Researcher: What is the starting design, and how does it sit? The target is a cyanophage baseplate Pam3 plug gp18 domain-containing protein from Bacillales.

Target sequence: MGRVIEIKKNMIPYRFEIVLCSELFSFLVDYNAVSDSFSVDLYKDQELIVSGEQLVYGSPLFADFSDTRLPSVDLIPCDEANNETVVTWSNLSESVFLFVVEKDGAL

Starting minibinder: QEEEEYIEVIENGFKIRYYPDADGTEYNKKRQRLIRRYIALKRLLKAVGKADHDGEFSGDDVEELLEELEKLEEELEEFDEEFRRRRRRRRRKQ

Computed backbone of the complex, before any changes:
């Protein structure tokens, strides 16, 4: 694991645009205090592709979707030290980070 | 009429544009304070609940914490509803 997308908890709710595999994507980041969970809405070409995708520890974002417009990388929230099992307000951007992983690459 | 302002940075090898909203920045600060208080209060309620089983706290203390928690949930729901309205407006503009 190497490259991370840093989620700015102090800016939530916010949008950011990022280039992944030479394609531009837009994310809208949100947090639900009752469930203590983070979510993103994914846009491409100004079109909403996925709404309310939850950041789940160790699970690639958008894994249940087979849309060709999705990023060609895996976006996986995890802890390099392997000391966490869930994504929470307390651990995101502290010990748990959103890693960008090439699909054929080892973690 | 107005273009959405952004800050462009390079972080961890990614070129990223952040779209902070000046109005949203103050909103985020208020929301974050409520979130931190809500999380702290839930942790306290769990600790009091365990201590109450041991007979260290009265039921009146637990009721006060539950009432405070309910008020915070209502405030957070109001902020979440406003956020959803703002998110829908931005989607329509895009």
């Amino acid at each position: 694991m190497g490259r991370v997308i840093e989620i700015k908890k102090n800016m939530i709710p916010y949008r950011f645009e990022i280039v992944l595999c030479s394609e531009l994507f837009s994310f809208l980041v949100d947090y639900n205090a009752v469930s203590d969970s983070f979510s993103v809405d994914l846009y491409k070409d100004q079109e909403l592709i996925v709404s309310g995708e939850q950041l789940v520890y160790g699970s690639p974002l958008f894994a249940d979707f087979s849309d060709t417009r999705l990023p060609s990388v895996d976006l996986i929230p995890c802890d390099e030290a392997n000391n966490e099992t869930v994504v929470t307000w307390s651990n995101l951007s502290e010990s748990v980070f959103l890693f960008v992983v090439e699909k054929d690459g080892a973690l | 009429q107005e273009e959405e302002e952004y800050i462009e940075v390079i972080e961890n090898g990614f070129k990223i544009r952040y779209y902070p909203d000046a109005d949203g920045t103050e909103y985020n600060k208020k929301r974050q304070r409520l979130i931190r208080r809500y999380i702290a209060l839930k942790r306290l309620l769990k600790a009091v609940g365990k201590a109450d089983h041991d007979g260290e706290f009265s039921g009146d203390d637990v009721e006060e914490l539950l009432e405070e928690l309910e008020k915070l949930e209502e405030e957070l729901e109001e902020f979440d509803e406003e956020f959803r309205r703002r998110r829908r407006r931005r989607r329509r503009k895009q």

Modeller: The structures and binding outcomes here all come from computation, with nothing measured. The binder's second strand pairs with the target's strand at Arg15 and Glu17, while binder Phe14, Ile16 and Tyr18 rest against a largely hydrophobic surface including target Phe16 and Ile18. The first helix lies by target Tyr31 and Trp89, and the second runs past target Asp30, Asp41 and Tyr43.

Researcher: The first trial is F14Y+K15A+Y19L, in the second strand. Does it at least match the starting design, our incumbent?

Modeller: No, it is predicted to fall short. Binder Phe14 lies against target Ile18, Leu20 and Val100, Lys15 only grazes the target, and Tyr19 hydrogen-bonds to target Glu17. Leucine lacks that ring and hydroxyl, but the variant has no reliable pose, and no single edit can be blamed.

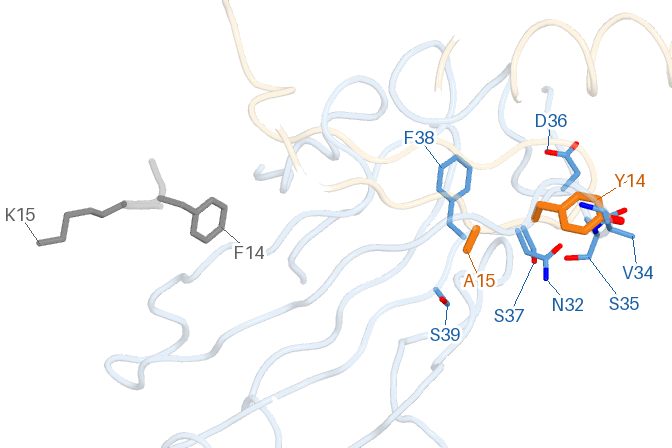
F14Y and K15A overlaid on the earlier pose near target Asn32, Val34 and Phe38, with old side chains gray, new ones orange and target residues blue. Dashes in these pictures mark polar contacts in a single prediction; only those that persist from model to model count as bonds in the text.

Researcher: Does R91I, in the second helix, hold the target more firmly?

Modeller: No, just as firmly in the prediction. Arginine leans on target Tyr43 and Leu48, and isoleucine keeps only Tyr43. In this design, a hydrocarbon contact seems sufficient.

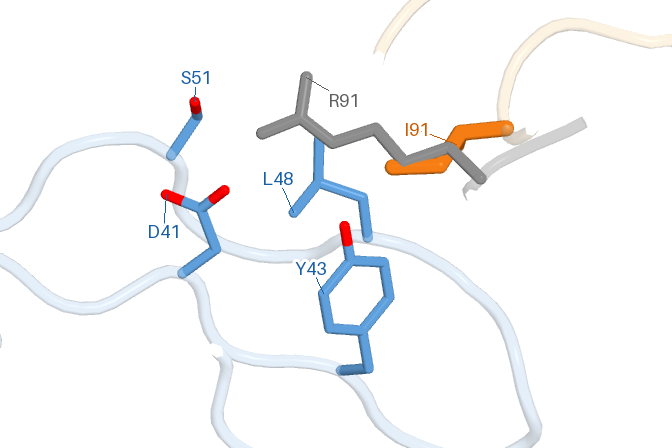
R91I with target Asp41, Tyr43 and Leu48.

Researcher: What is the outcome of G13F, in the loop before the second strand?

Modeller: A large predicted reduction. The glycine backbone hydrogen-bonds to target Arg3, whereas the variant cannot be placed with confidence. Glycine allows backbone angles that other residues resist, so phenylalanine may distort or crowd the turn.

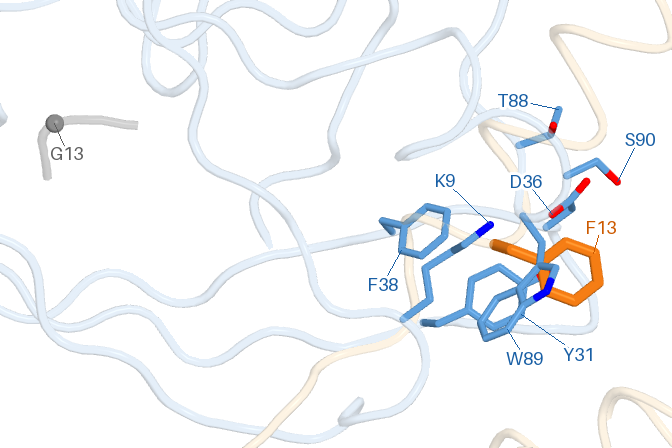
G13F overlaid on the earlier pose, with target Tyr31, Phe38 and Trp89.

Researcher: Is R87E, in the second helix, at least as good as the incumbent?

Modeller: Yes, a predicted match. Reversing the charge removes a salt bridge to target Asp41, but glutamate still rests on target Leu28, and binder Arg90 now packs against target Arg15. That bridge appears dispensable.

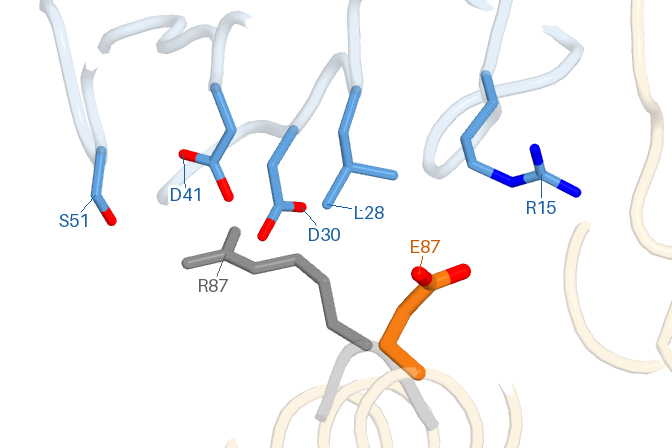
R87E with target Arg15, Leu28 and Asp41.

Researcher: Does E4M+E11R+K15E give a firmer grip?

Modeller: No, the computed grip is weaker. Binder Glu4 forms a salt bridge with target Arg15, and Glu11 with target Lys8, though it also sits near target Glu6. Neither replacement can keep its bridge, which may matter, but Lys15 changes too and no dependable pose emerges.

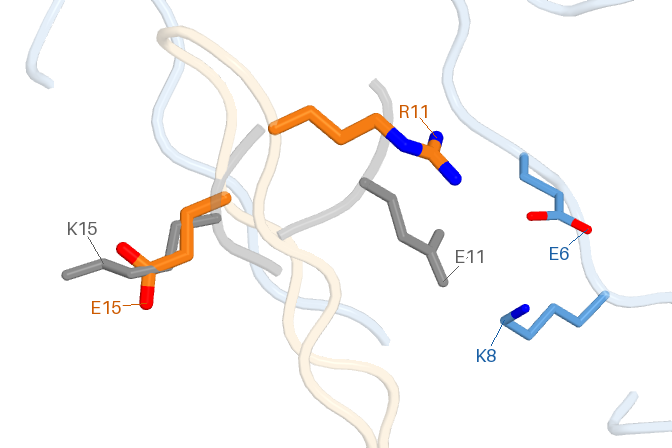
K15E and E11R with target Glu6 and Lys8.

Researcher: What does K15R do to binding?

Modeller: No meaningful shift is predicted. Both positively charged side chains only brush target Glu17, Ile18 and Val19. Binder Phe14 picks up target Ile5, without evident benefit.

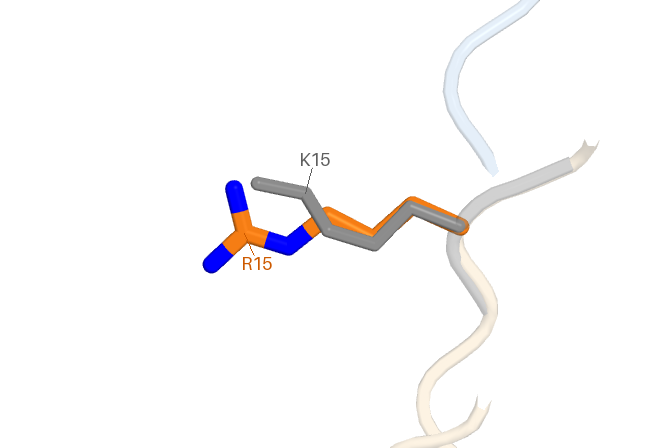
K15R, with no target residue near enough to draw.

Researcher: Does Y19F+N28I+F83W meet the incumbent's standard?

Modeller: Yes, it is expected to equal it. Binder Phe19 loses the hydroxyl bond to target Glu17 but keeps the backbone pairing and ring packing. Ile28 gives up asparagine's hydrogen bond to the backbone of target Met11, and Trp83 loses phenylalanine's contacts with target Pro13, Leu28 and Asp30. These lost interactions seem optional, though the edits could offset one another.

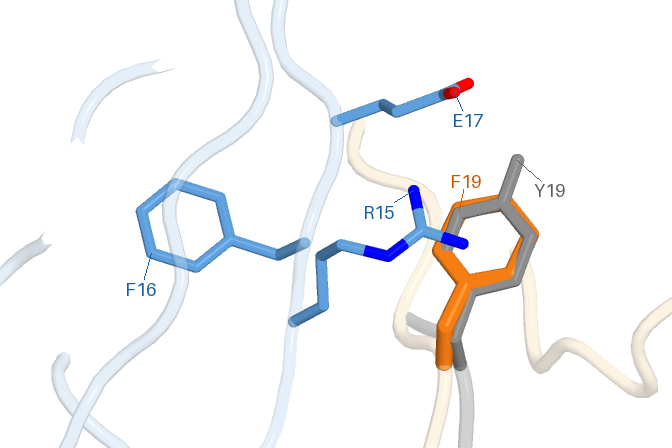
Y19F with target Arg15, Phe16 and Glu17.

Researcher: Is the target bound more tightly with F83I?

Modeller: No, about as tightly, by prediction. Isoleucine gives up the ring's packing and only skims target Asp30, suggesting that this design depends little on that ring.

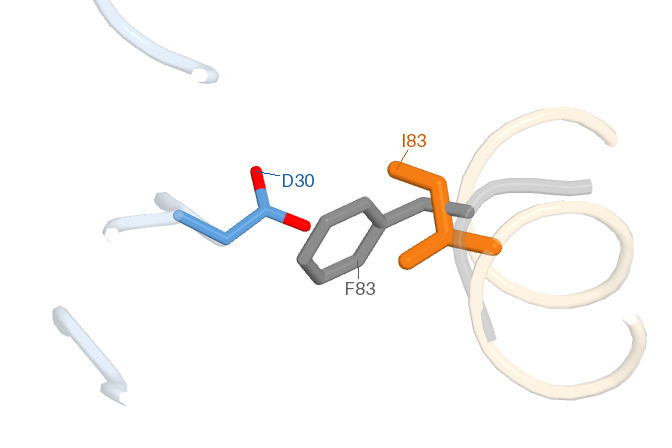
F83I near target Asp30, with the old binder overlaid on the new pose.

Researcher: How does R17M, in the second strand, turn out?

Modeller: Predicted binding drops, and the pose becomes uncertain. Binder Arg17 pairs with target Glu17 through the backbone, which methionine could also do, so the contacts don't explain it. The positive charge might help near that glutamate or support the binder's fold.

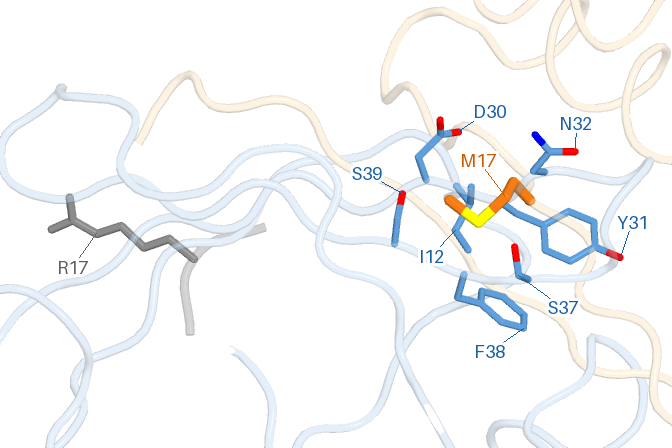
R17M overlaid on the earlier pose, with target Ile12, Asp30 and Tyr31.

Researcher: Does F14Y+I35V+Q94L clear the bar?

Modeller: Yes, it is predicted to surpass the incumbent, and it takes over. Binder Tyr14 keeps target Arg3, Ile18 and Val100 but loses Leu20. In the first helix, the smaller Val35 trades target Tyr31 and Trp89 for Ala33 and Val34. At the tail, position 94 moves from target Gln46 to Arg15 and Tyr43, where leucine can meet their nonpolar parts.

Binder Thr25 also gains a hydrogen bond to the backbone of target Met11, while binder Arg31 loses its bonds to target Asp30 and Tyr31. The helix seems to settle differently, but no edit can take sole credit. F14Y, also present in the first trial, is evidently acceptable in this company.

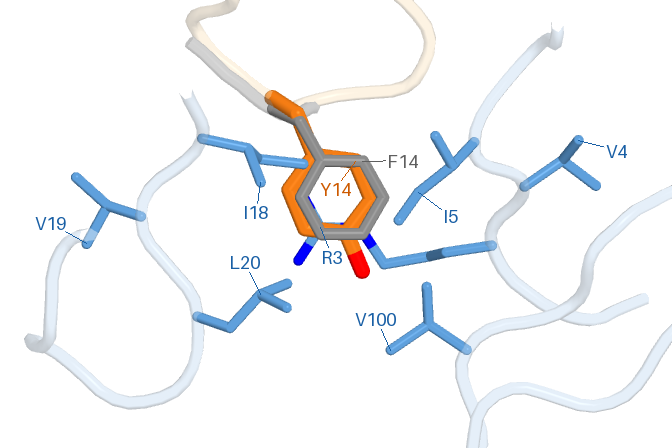
F14Y with target Arg3, Ile18, Leu20 and Val100.

Researcher: Does K42R, in the first helix, tighten the new incumbent's hold?

Modeller: No, the modelled hold is about the same. Neither side chain touches the target steadily. Elsewhere, binder Asn28 gains contact with target Ile12, and binder Arg87 loses its bridge to target Asp41, again at no apparent cost.

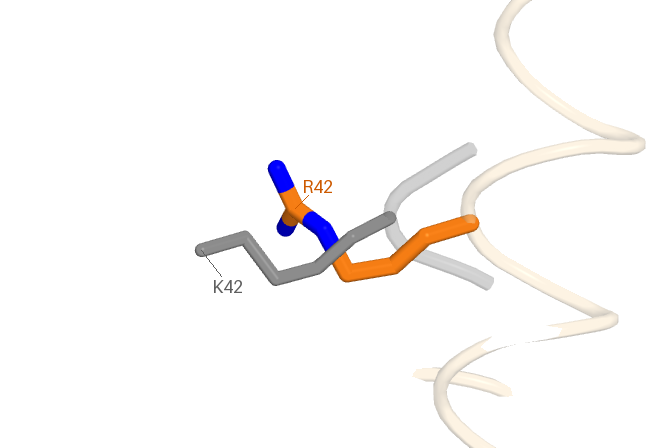
K42R, with no target residue within drawing range.

Researcher: What comes of Y18Q+Y19R+R36H?

Modeller: A steep fall in predicted binding, with no trustworthy pose. Binder Tyr18 nestles against target Lys8, Met11, Tyr14 and Phe16, Tyr19 covers target Arg15 and Glu17, and Arg36 is only lightly engaged. Replacing both rings with flexible polar chains plausibly undermines the strand's packing, and Arg19 might repel target Arg15, but the effects cannot be separated.

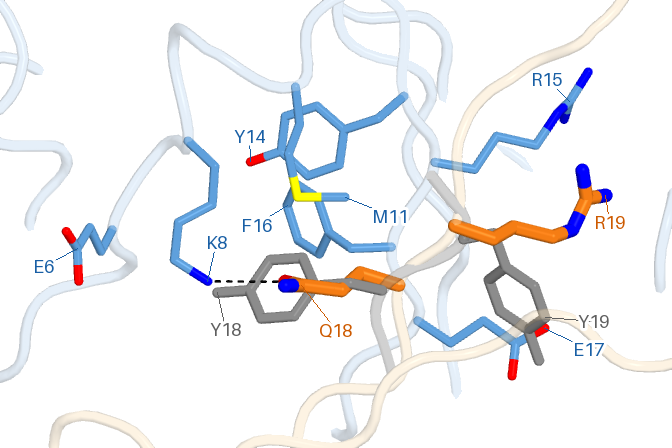
Y18Q and Y19R with target Met11, Tyr14, Arg15, Phe16 and Glu17.

Researcher: Does Y38F, in the first helix, keep up with the incumbent?

Modeller: Yes, they are computed to be level. Binder Tyr38 has lost its original contact with target Ala33 and Val34, and phenylalanine makes no lasting contact either, so the hydroxyl probably has no role in binding.

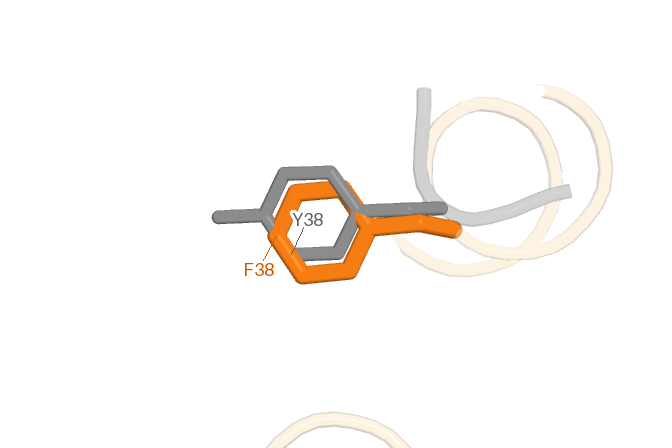
Y38F, with no target residue close enough to show.

Researcher: Does F83H bind more firmly?

Modeller: No, predicted binding is about equal. Phenylalanine now only grazes target Pro13 and Asp30. Histidine hydrogen-bonds to Asp30, and binder Arg91 gains a backbone hydrogen bond to target Tyr43. Such bonds may merely replace bonds to water.

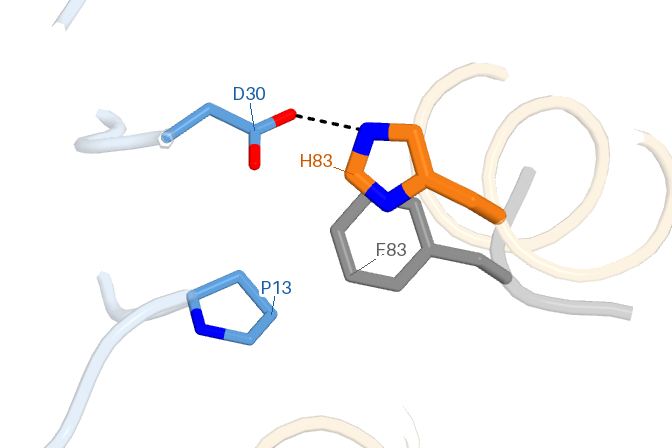
F83H with target Pro13 and Asp30.

Researcher: What is the effect of R31F, in the first helix?

Modeller: A large predicted improvement, making this the incumbent. Arginine, having lost its salt bridge, only brushes target Ala33, whereas phenylalanine packs against target Val34. A ring likely suits that small hydrophobic patch better than an unpaired charge. The second helix responds too: binder Phe83 gains target Tyr31 and Asn32, and Arg91 packs against target Asp41 as Arg87 loses its bridge there.

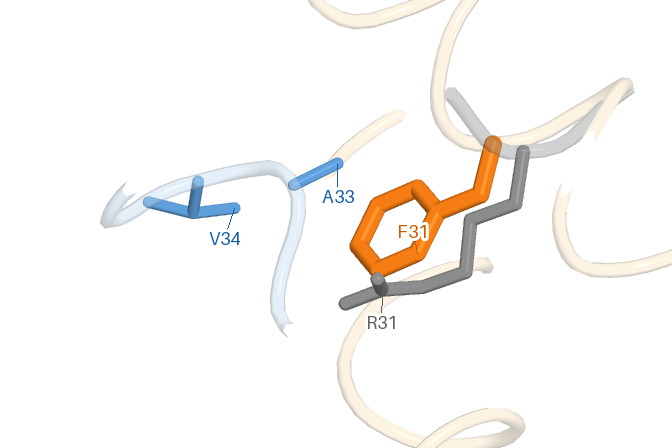
R31F with target Ala33 and Val34.

Researcher: Does R91I, applied to this incumbent, at least match it?

Modeller: No, it is predicted to fall far short, and no convincing pose remains. Binder Arg91 now has a salt bridge to target Asp41 and a backbone hydrogen bond to target Tyr43. Isoleucine cannot supply the charge. The same edit was harmless when Arg87 paired with Asp41, so Arg91 seems to have become an anchor as the interface shifted.

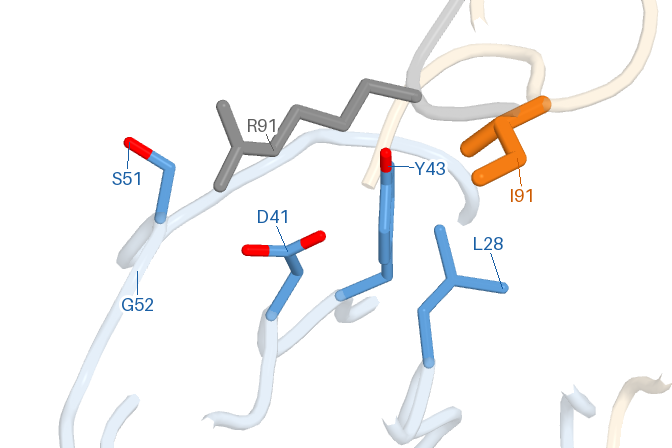
R91I overlaid on the earlier pose, with target Leu28, Asp41 and Tyr43.

Researcher: Which design is best overall?

Modeller: The one carrying F14Y+R31F+I35V+Q94L. It is predicted to bind far better than the start, with a confidently modelled interface.

Final sequence: QEEEEYIEVIENGYKIRYYPDADGTEYNKKFQRLVRRYIALKRLLKAVGKADHDGEFSGDDVEELLEELEKLEEELEEFDEEFRRRRRRRRRKL

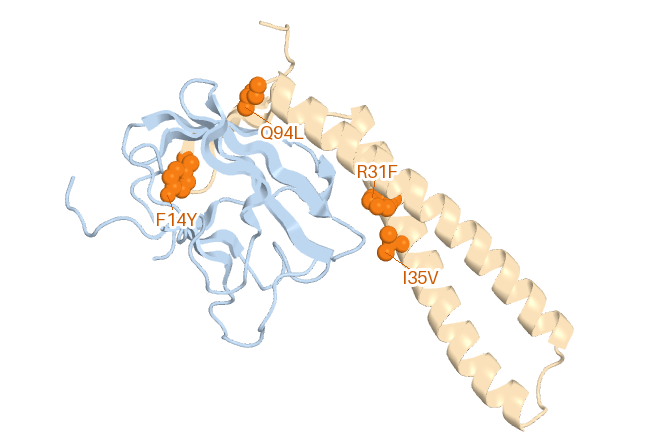
The final complex, with the target pale blue, the binder pale orange and side chains that differ from the start as orange spheres.

Researcher: What does this target want from a binder?

Modeller: The predictions favor a strand paired with target Arg15 and Glu17, with Gly13 before it and Arg17 within it. Aromatic rings at binder positions 14, 18 and 19 and the hydrophobic Ile16 supply its packing, and Glu4 and Glu11 meet target Arg15 and Lys8, although none of those positions was tested alone.

On the helices, the clearest preferences are phenylalanine at binder position 31, against target Val34, and, in that setting, arginine at 91, against target Asp41. The small hydrophobic Val35 and nonpolar Leu94 have support only as a group with Tyr14. Binder positions 15, 38, 42, 83 and 87 tolerated their single edits in the designs where they were tried.

The predictions argue against bulk at binder position 13, methionine at 17, swapping both rings at 18 and 19 for polar chains, and removing the charge at 91 once it pairs with target Asp41.